# Designing an antibody Fv against YidP

The target is YidP, a bacterial helix-turn-helix transcriptional regulator; the sequence used may cover just one domain.

Target sequence: MIYKSIADRLRLRLNSADFAIGSPLPGEKKLAEEFGVARMTIRKAIDLLVDWGLVVRRHGSGTYVARKDVHHENQQSDRPGGSAAQAG

Starting VH and VL sequences: VH: EVQLVQSGAEVKKPGESLKISCKGSGYTFAEYFIGWVRQMPGKGLEWMGYILPAESVIRYSEKFKVQVTISADKSISTAYLQWSSLKASDTAMYYCARNKDLYAMGGALDVWGQGTLVTVSS VL: DIVMTQTPLSLSVTPGQPASISCRSSQSYKTFLRPGVLHWYLQKPGQSPQLLIYEVSNRFSGVPDRFSGSGSGTDFTLKISRVEAEDVGVYYCMQASPRTLTFGQGTKVEIK

Modelled complex:
């Protein structure tokens, strides 16, 4: 499905060093323009990122990075049992 | 192998219509942007517009948007460039080219057709 | 409108010597998905253009490592460390955005 491919591409981009937790995403219209797809397709892609817990929508404000993929080195010291929370 | 194969050279008179084609193979045709590029004799490259066949998204350069029509038929993996009334100034080589990135604009053009020479003379 | 200016427009090089081509954009441009939207193409005599460098500095598959790209903002450079006979042709930079693609005027490279 088109929107799943877009969601995967967005996930990889948002996990890069260019973005931190709290970083804003562009609006759906701007993303739709950049991908060359309908805005509804972008909305479905962002809905997947929300379901995966990677972004959060804030009403009237936009969409923001909520979580990034966890590297294994030393990050476990502050996270109780966190491997299950990091699945998917 | 990813390929774009264009229709053959055309010799036309002013006022005639023309539709040239660009057939893609070796990849999922509908999921990549296809652009059209003009090269007038002895001149550089000019982008004319592009289409994303899966979404029927079409963008034109301002210079060309009233001069040509871009379309595609994804059932036969073919994009088209079309004139309703040719002018002598349309004499040029026309290339199609694929954007390298799935569902994204702003990428490079990684695969080019062989070109279609269009000659318009009275 | 974005204007892409290449210098020089023509370059005559002794084989084995370096060549450098400059491309200047009238506007800096970035997208969310791409850190850079500047690409380089070579059109050999009688052939279609071919991609050399994408996104400022990445060599496309099969492009020899004597080709390199650099730059940022509005100023970009293509370098050929040692020009070979097969490198003759016209080099184009192109800046790509969601709305427009703009080529430079081209730089003709010849062997002397």

The site spans an N-terminal helix carrying Ile2, Ile6, Arg9 and Arg13, a second helix carrying Glu33, Glu34 and Phe35, and the loop from Gly36 to Ala38. Binder residues are always marked VH or VL, and unmarked residues are the target's. Numbering is sequential along each chain.

All structures and binding outcomes here are computed, not measured. Each candidate is made from, and compared with, the best design so far, called the incumbent.

## VL p.Arg99Ser

Does VL p.Arg99Ser improve predicted binding? No, it is roughly neutral, so the starting design stays. VL Arg99 in CDR-L3 forms a salt bridge with Glu33, whereas serine makes no lasting contact. That bridge appears dispensable here.

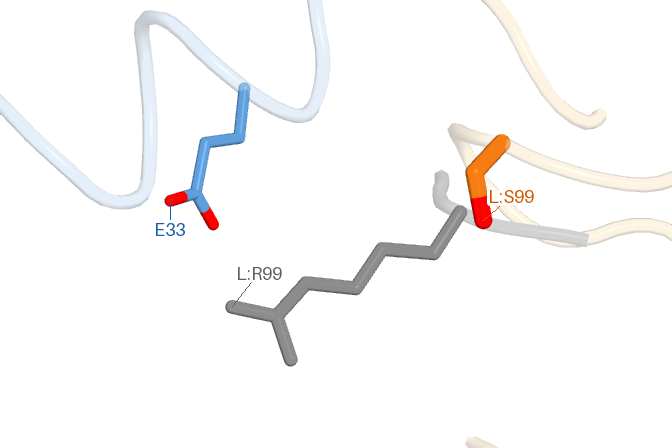
VL p.Arg99Ser beside Glu33, with the old side chain gray, the new one orange and target residues blue. Dashes in these pictures mark polar contacts in a single prediction; the text follows the consensus of the predictions, so the two can differ.

## VH p.Leu52Asn and VL p.Pro98Lys

Is predicted binding lower or higher after VH p.Leu52Asn and VL p.Pro98Lys? Neither; it is essentially the same, and the incumbent stays. In CDR-H2, VH Leu52 only grazes the target, while asparagine hydrogen-bonds to the Gly36 backbone. In CDR-L3, lysine gives up the proline's packing against Glu33 and Glu34. Gain and loss may cancel.

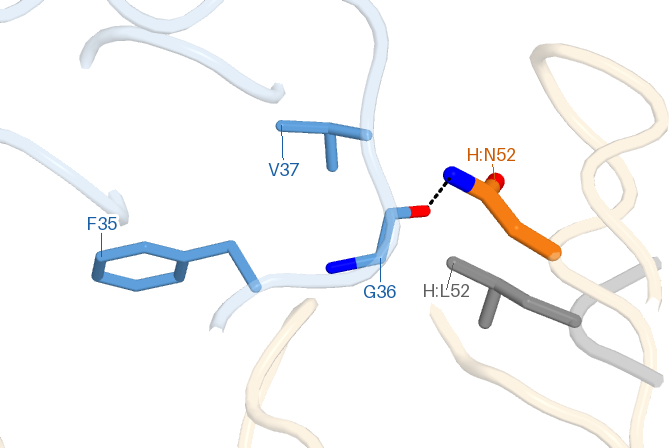
VH p.Leu52Asn with Phe35, Gly36 and Val37.

## VH p.Glu55Asp, VH p.Asp101Ile and VL p.Thr31Ser

Would ordering VH p.Glu55Asp, VH p.Asp101Ile and VL p.Thr31Ser give me a better binder? No, an equivalent one is predicted, so none is kept. VH Asp55 in CDR-H2 leaves Ile2 but hydrogen-bonds to Thr41 and the Ala38 backbone. VH Ile101 in CDR-H3 remains peripheral, and VL Ser31 in CDR-L1 preserves a hydrogen bond to Glu34 while losing packing there.

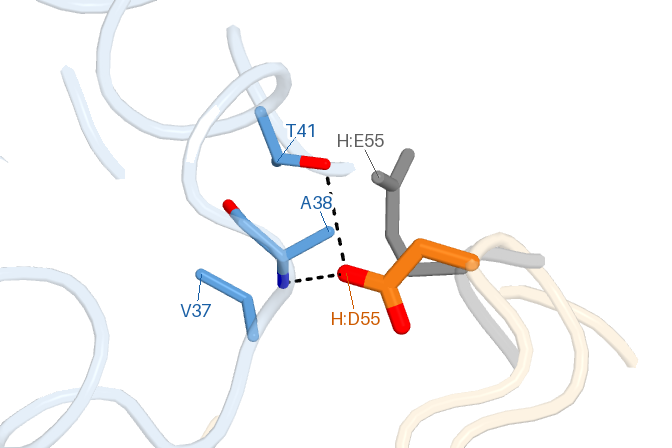
VH p.Glu55Asp near Val37, Ala38 and Thr41, with the old binder overlaid on the new pose.

## VH p.Met105Ala and VL p.Arg34Asn

How do VH p.Met105Ala and VL p.Arg34Asn alter the modelled interaction? It is enhanced, and both mutations carry forward. VH Ala105 in CDR-H3 retains methionine's backbone hydrogen bond and packing with Glu34, so the long side chain seems unnecessary. In CDR-L1, asparagine removes a positive charge close to Arg9. Relieved repulsion is a plausible cause, though neither mutation is tested alone.

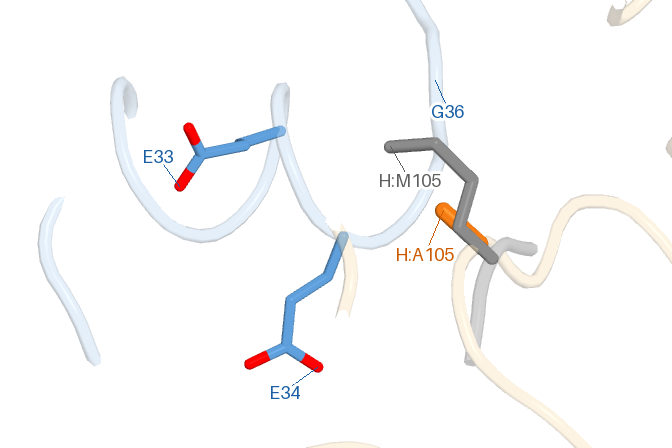
VH p.Met105Ala with Glu33, Glu34 and Gly36.

## VH p.Leu52Thr and VL p.Phe32Lys

I need a binder at least as good as the incumbent. Does VH p.Leu52Thr with VL p.Phe32Lys clear that bar? No, it is predicted to fall short. VL Phe32 in CDR-L1 nestles among Leu10, Arg13, Leu14, Phe19, Pro26 and Leu31; lysine packs against Phe19 alone. Vacating this largely hydrophobic pocket probably outweighs the new hydrogen bond from VH Thr52 to the Gly36 backbone.

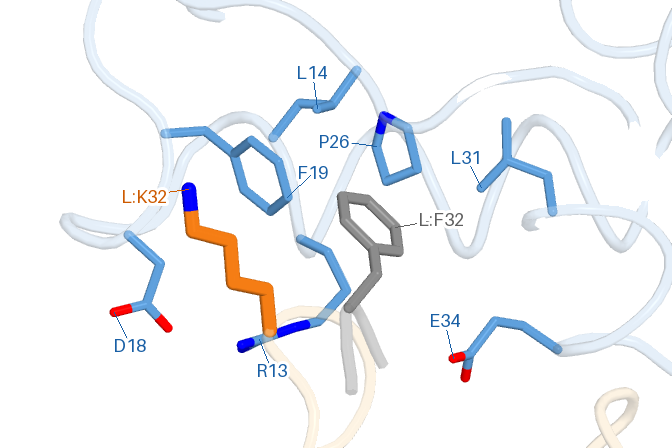
VL p.Phe32Lys with Arg13, Leu14, Phe19, Pro26 and Leu31.

## VH p.Phe33His

Were the binder to carry VH p.Phe33His, how would it fare? Far better, by prediction, and this candidate becomes the incumbent. In CDR-H1, phenylalanine simply rests against Phe35 and Gly36. Histidine still touches Gly36 and hydrogen-bonds to the backbone of both. A polar ring apparently suits this helix end, where backbone groups are available for pairing.

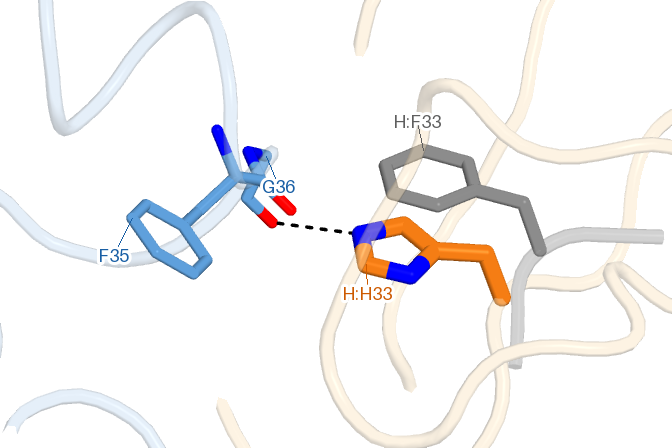
VH p.Phe33His with Phe35 and Gly36.

## VH p.His33Ser, VH p.Tyr103Phe and VL p.Thr31Arg

Do VH p.His33Ser, VH p.Tyr103Phe and VL p.Thr31Arg improve predicted binding? No, they make it far worse. VH Ser33, probably too short, loses histidine's contacts with Phe35 and Gly36. The ring at VH position 103 in CDR-H3 moves from Ile2 and Ser5 to Ile6, Arg9 and Phe35. VL Arg31 gains a salt bridge with Glu34, which does not rescue the combination.

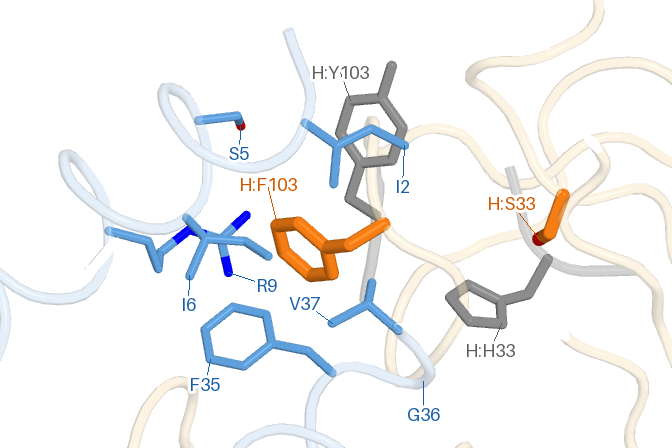
VH p.Tyr103Phe and VH p.His33Ser with Ile2, Ser5, Ile6, Arg9, Phe35 and Gly36.

## VH p.Glu55Asp, VH p.Lys100Leu and VL p.Leu101Asn

Is predicted binding lower or higher after VH p.Glu55Asp, VH p.Lys100Leu and VL p.Leu101Asn? Higher, and all three join the incumbent. Their own contacts do not explain why: VH Asp55 keeps the hydrogen bonds that glutamate by now makes to Ala38 and Thr41, and the other two positions have no stable target contact. The benefit may be indirect, since VH Asp101 gains a salt bridge with Arg9, VH Arg59 bonds to the Glu33 backbone and VH Glu31 meets Ile2.

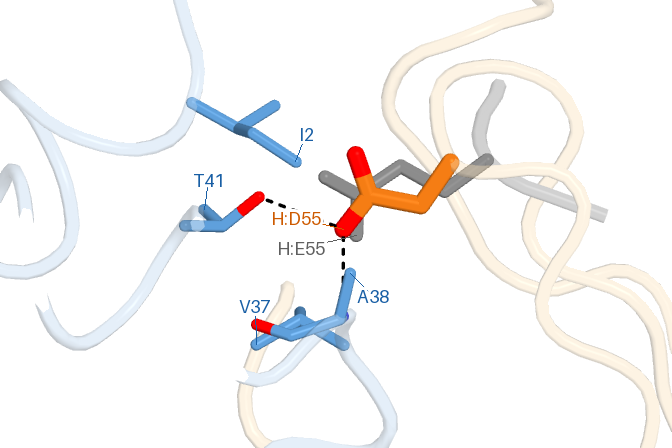
VH p.Glu55Asp with Ile2, Val37, Ala38 and Thr41.

## VL p.Phe32Glu and VL p.Leu33Glu

Would ordering VL p.Phe32Glu with VL p.Leu33Glu give me a better binder? No, a far worse one is expected. VL Glu32 abandons the hydrophobic pocket and merely brushes Arg13. VL Glu33 forms a salt bridge with Arg13 but loses leucine's contact with Arg9 and lies near the negative Glu34. Lost packing and repulsion may both contribute.

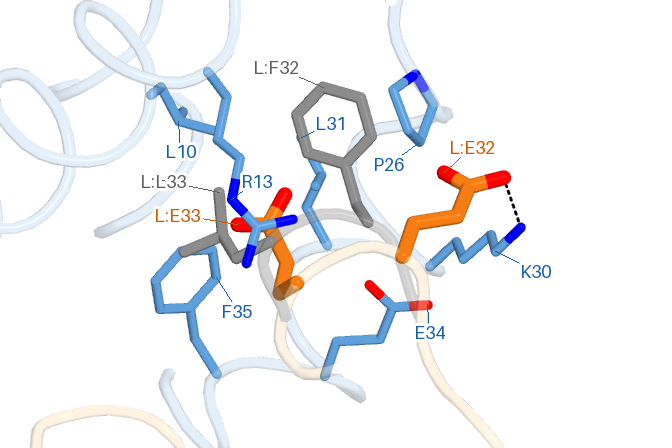
VL p.Phe32Glu and VL p.Leu33Glu with Leu10, Arg13, Leu31, Glu34 and Phe35.

## VL p.Pro98Lys

How does VL p.Pro98Lys alone alter the modelled interaction? It is diminished. Proline sits against Glu34, whereas lysine only skims Glu33, and VH Ala104 loses its backbone hydrogen bond to Glu34. The compact proline may help seat the neighbouring loop. In the earlier neutral pairing, VH Asn52 or the different background may have masked this cost.

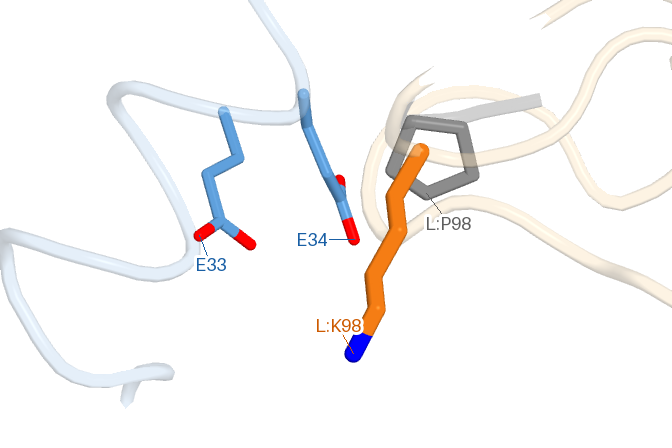
VL p.Pro98Lys with Glu33 and Glu34.

## VH p.Tyr50Phe

I need to at least equal the incumbent. Does VH p.Tyr50Phe manage that? Yes, it is predicted to match it, though it is not adopted. This CDR-H2 tyrosine lightly touches Glu33 and Gly36, and phenylalanine settles against Gly36. The hydroxyl seems to contribute little.

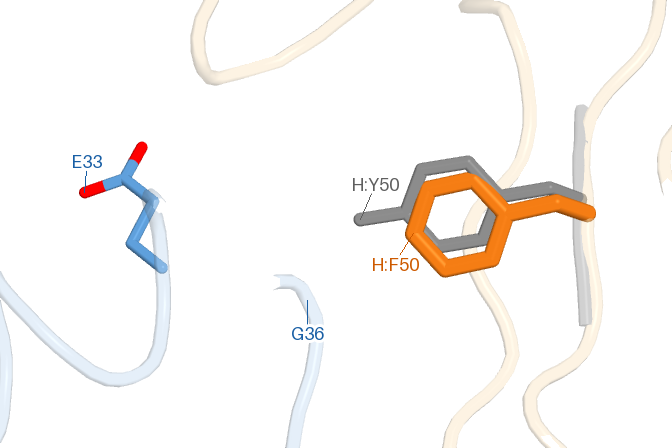
VH p.Tyr50Phe with Glu33 and Gly36.

## VH p.Asp101Tyr and VH p.Tyr103Leu

Were the binder to carry VH p.Asp101Tyr and VH p.Tyr103Leu, how would it fare? It is expected to do worse than the incumbent. VH Tyr101 cannot replace aspartate's salt bridge with Arg9. VH Tyr103, which now hydrogen-bonds to Glu34 and lies against Glu34 and Phe35, gives way to a leucine facing Ile2 and Ile6. The new hydrophobic contacts apparently fail to repay the polar ones lost.

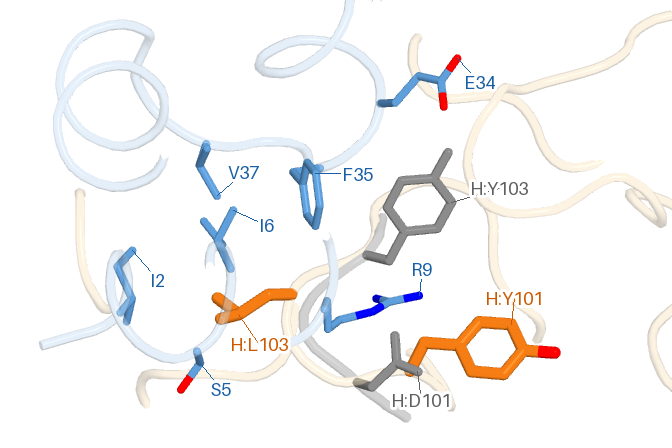
VH p.Tyr103Leu and VH p.Asp101Tyr with Ile2, Ile6, Arg9, Glu34 and Phe35.

## VH p.Leu102Glu

Does VH p.Leu102Glu improve predicted binding? No, it makes it far worse. This CDR-H3 leucine covers Ile2 and Ile6, while glutamate scarcely reaches Ser5. VH Tyr103 also loses its hold on Glu34, and VH Arg59 its bond to Glu33. A carboxylate is a poor partner for isoleucines, and the leucine probably anchors the surrounding interface.

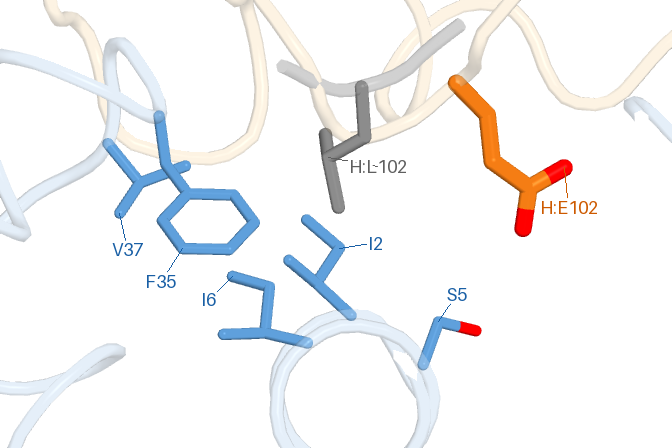
VH p.Leu102Glu with Ile2, Ser5 and Ile6.

## VH p.Ala105Asn and VL p.Phe32Leu

Is predicted binding lower or higher after VH p.Ala105Asn and VL p.Phe32Leu? Much lower. VH Asn105 exchanges alanine's backbone bond and packing with Glu34 for a hydrogen bond to the Glu33 backbone. VL Leu32 keeps its backbone bond to Arg13 but packs only against Phe19. Hydrophobicity alone seems insufficient to fill the pocket, although either mutation could drive the decline.

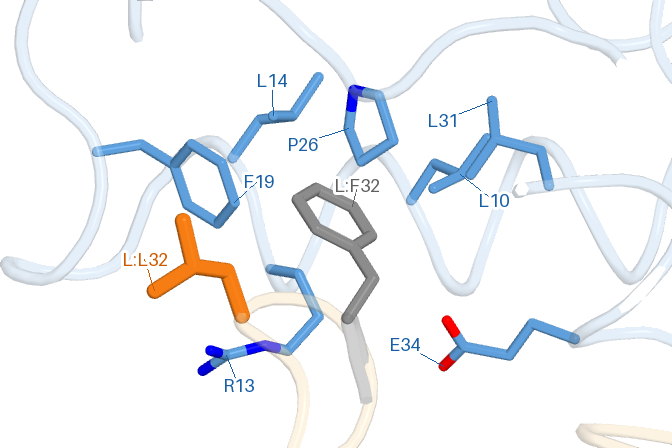
VL p.Phe32Leu with Leu10, Arg13, Leu14, Phe19, Pro26 and Leu31.

## VH p.Asp101Pro and VH p.Leu102Glu

Would ordering VH p.Asp101Pro with VH p.Leu102Glu give me a better binder? No, the prediction is a worse one. Proline forfeits the Arg9 salt bridge, and glutamate again uncovers Ile2 and Ile6. The contacts do not explain why this candidate suffers less than VH p.Leu102Glu alone.

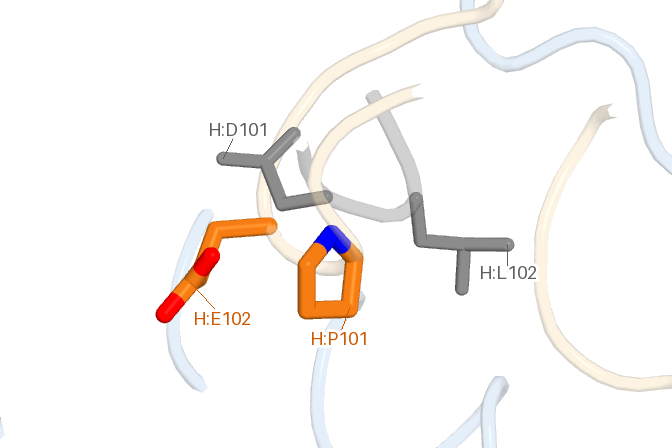
VH p.Leu102Glu and VH p.Asp101Pro, with the old binder overlaid on the new pose.

## VH p.Glu31Arg, VH p.Tyr103Phe and VH p.Ala104Val

How do VH p.Glu31Arg, VH p.Tyr103Phe and VH p.Ala104Val alter the modelled interaction? It is greatly diminished. VH Arg31 in CDR-H1 loses glutamate's contacts with Met1 and Ile2. VH Phe103, lacking the hydroxyl, leaves Glu34 for Ile2 and Ser5. VH Val104 touches Phe35 but loses alanine's backbone bonds to Glu34 and Phe35, perhaps because its branched side chain prevents close approach. The individual costs cannot be separated.

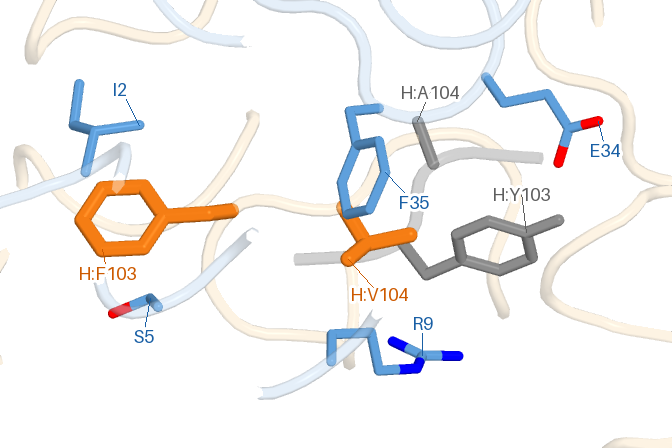
VH p.Tyr103Phe and VH p.Ala104Val near Ile2, Ser5, Glu34 and Phe35, with the old binder overlaid on the new pose.

## VH p.Tyr50Glu, VH p.Arg59Tyr and VL p.Arg99Tyr

I need a binder no worse than the incumbent. Do VH p.Tyr50Glu, VH p.Arg59Tyr and VL p.Arg99Tyr deliver one? No, the candidate is predicted to fall far short. VH Glu50 makes no lasting contact, VH Tyr59 in CDR-H2 trades the bond to the Glu33 backbone for packing against Gly36, and VL Tyr99 replaces the Glu33 salt bridge with a hydrogen bond and packing. Since losing that bridge alone is tolerated in the starting design, the combined shift toward negative charge near Glu33 is a likelier explanation.

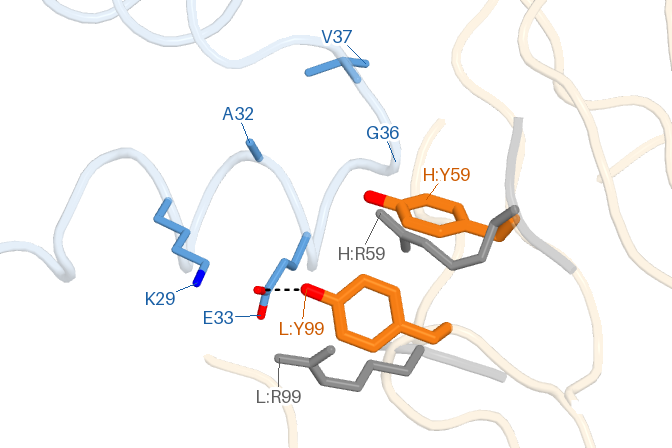
VH p.Arg59Tyr and VL p.Arg99Tyr with Lys29, Ala32, Glu33, Gly36 and Val37.

## The resulting design and what YidP favors

The best design carries VH p.Phe33His, VH p.Glu55Asp, VH p.Lys100Leu, VH p.Met105Ala, VL p.Arg34Asn and VL p.Leu101Asn. It is predicted to bind far better than the start, with a confidently modelled interface.

Final sequences: VH: EVQLVQSGAEVKKPGESLKISCKGSGYTFAEYHIGWVRQMPGKGLEWMGYILPADSVIRYSEKFKVQVTISADKSISTAYLQWSSLKASDTAMYYCARNLDLYAAGGALDVWGQGTLVTVSS VL: DIVMTQTPLSLSVTPGQPASISCRSSQSYKTFLNPGVLHWYLQKPGQSPQLLIYEVSNRFSGVPDRFSGSGSGTDFTLKISRVEAEDVGVYYCMQASPRTNTFGQGTKVEIK

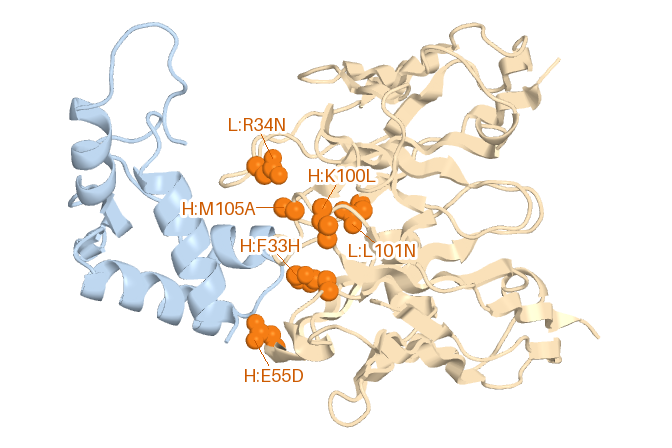
The whole final complex, with the target pale blue, the binder pale orange and side chains that differ from the start as orange spheres.

The predictions favor two hydrophobic anchors: phenylalanine at VL position 32, in the pocket around Leu14, Phe19 and Leu31, and leucine at VH position 102, over Ile2 and Ile6. They also favor histidine at VH position 33, a ring able to hydrogen-bond to the Phe35 and Gly36 backbone. Single mutations support both VH choices and VL Pro98, while the case for VL Phe32 rests on combinations.

Around Glu34, the favored design has the hydroxyl-bearing VH Tyr103 and the small VH Ala104 and VH Ala105, which pair backbone to backbone with the target. VH Asp101 meets Arg9, VH Arg59 meets Glu33, and VH Asp55 hydrogen-bonds to Ala38 and Thr41, although none of these is tested alone.

The predictions argue against charge at either hydrophobic anchor and against lysine at VL position 98. More tentatively, they disfavor a smaller side chain in the pocket, valine at VH position 104, asparagine at VH position 105, positive charge beside Arg9 and added negative charge near Glu33 and Glu34.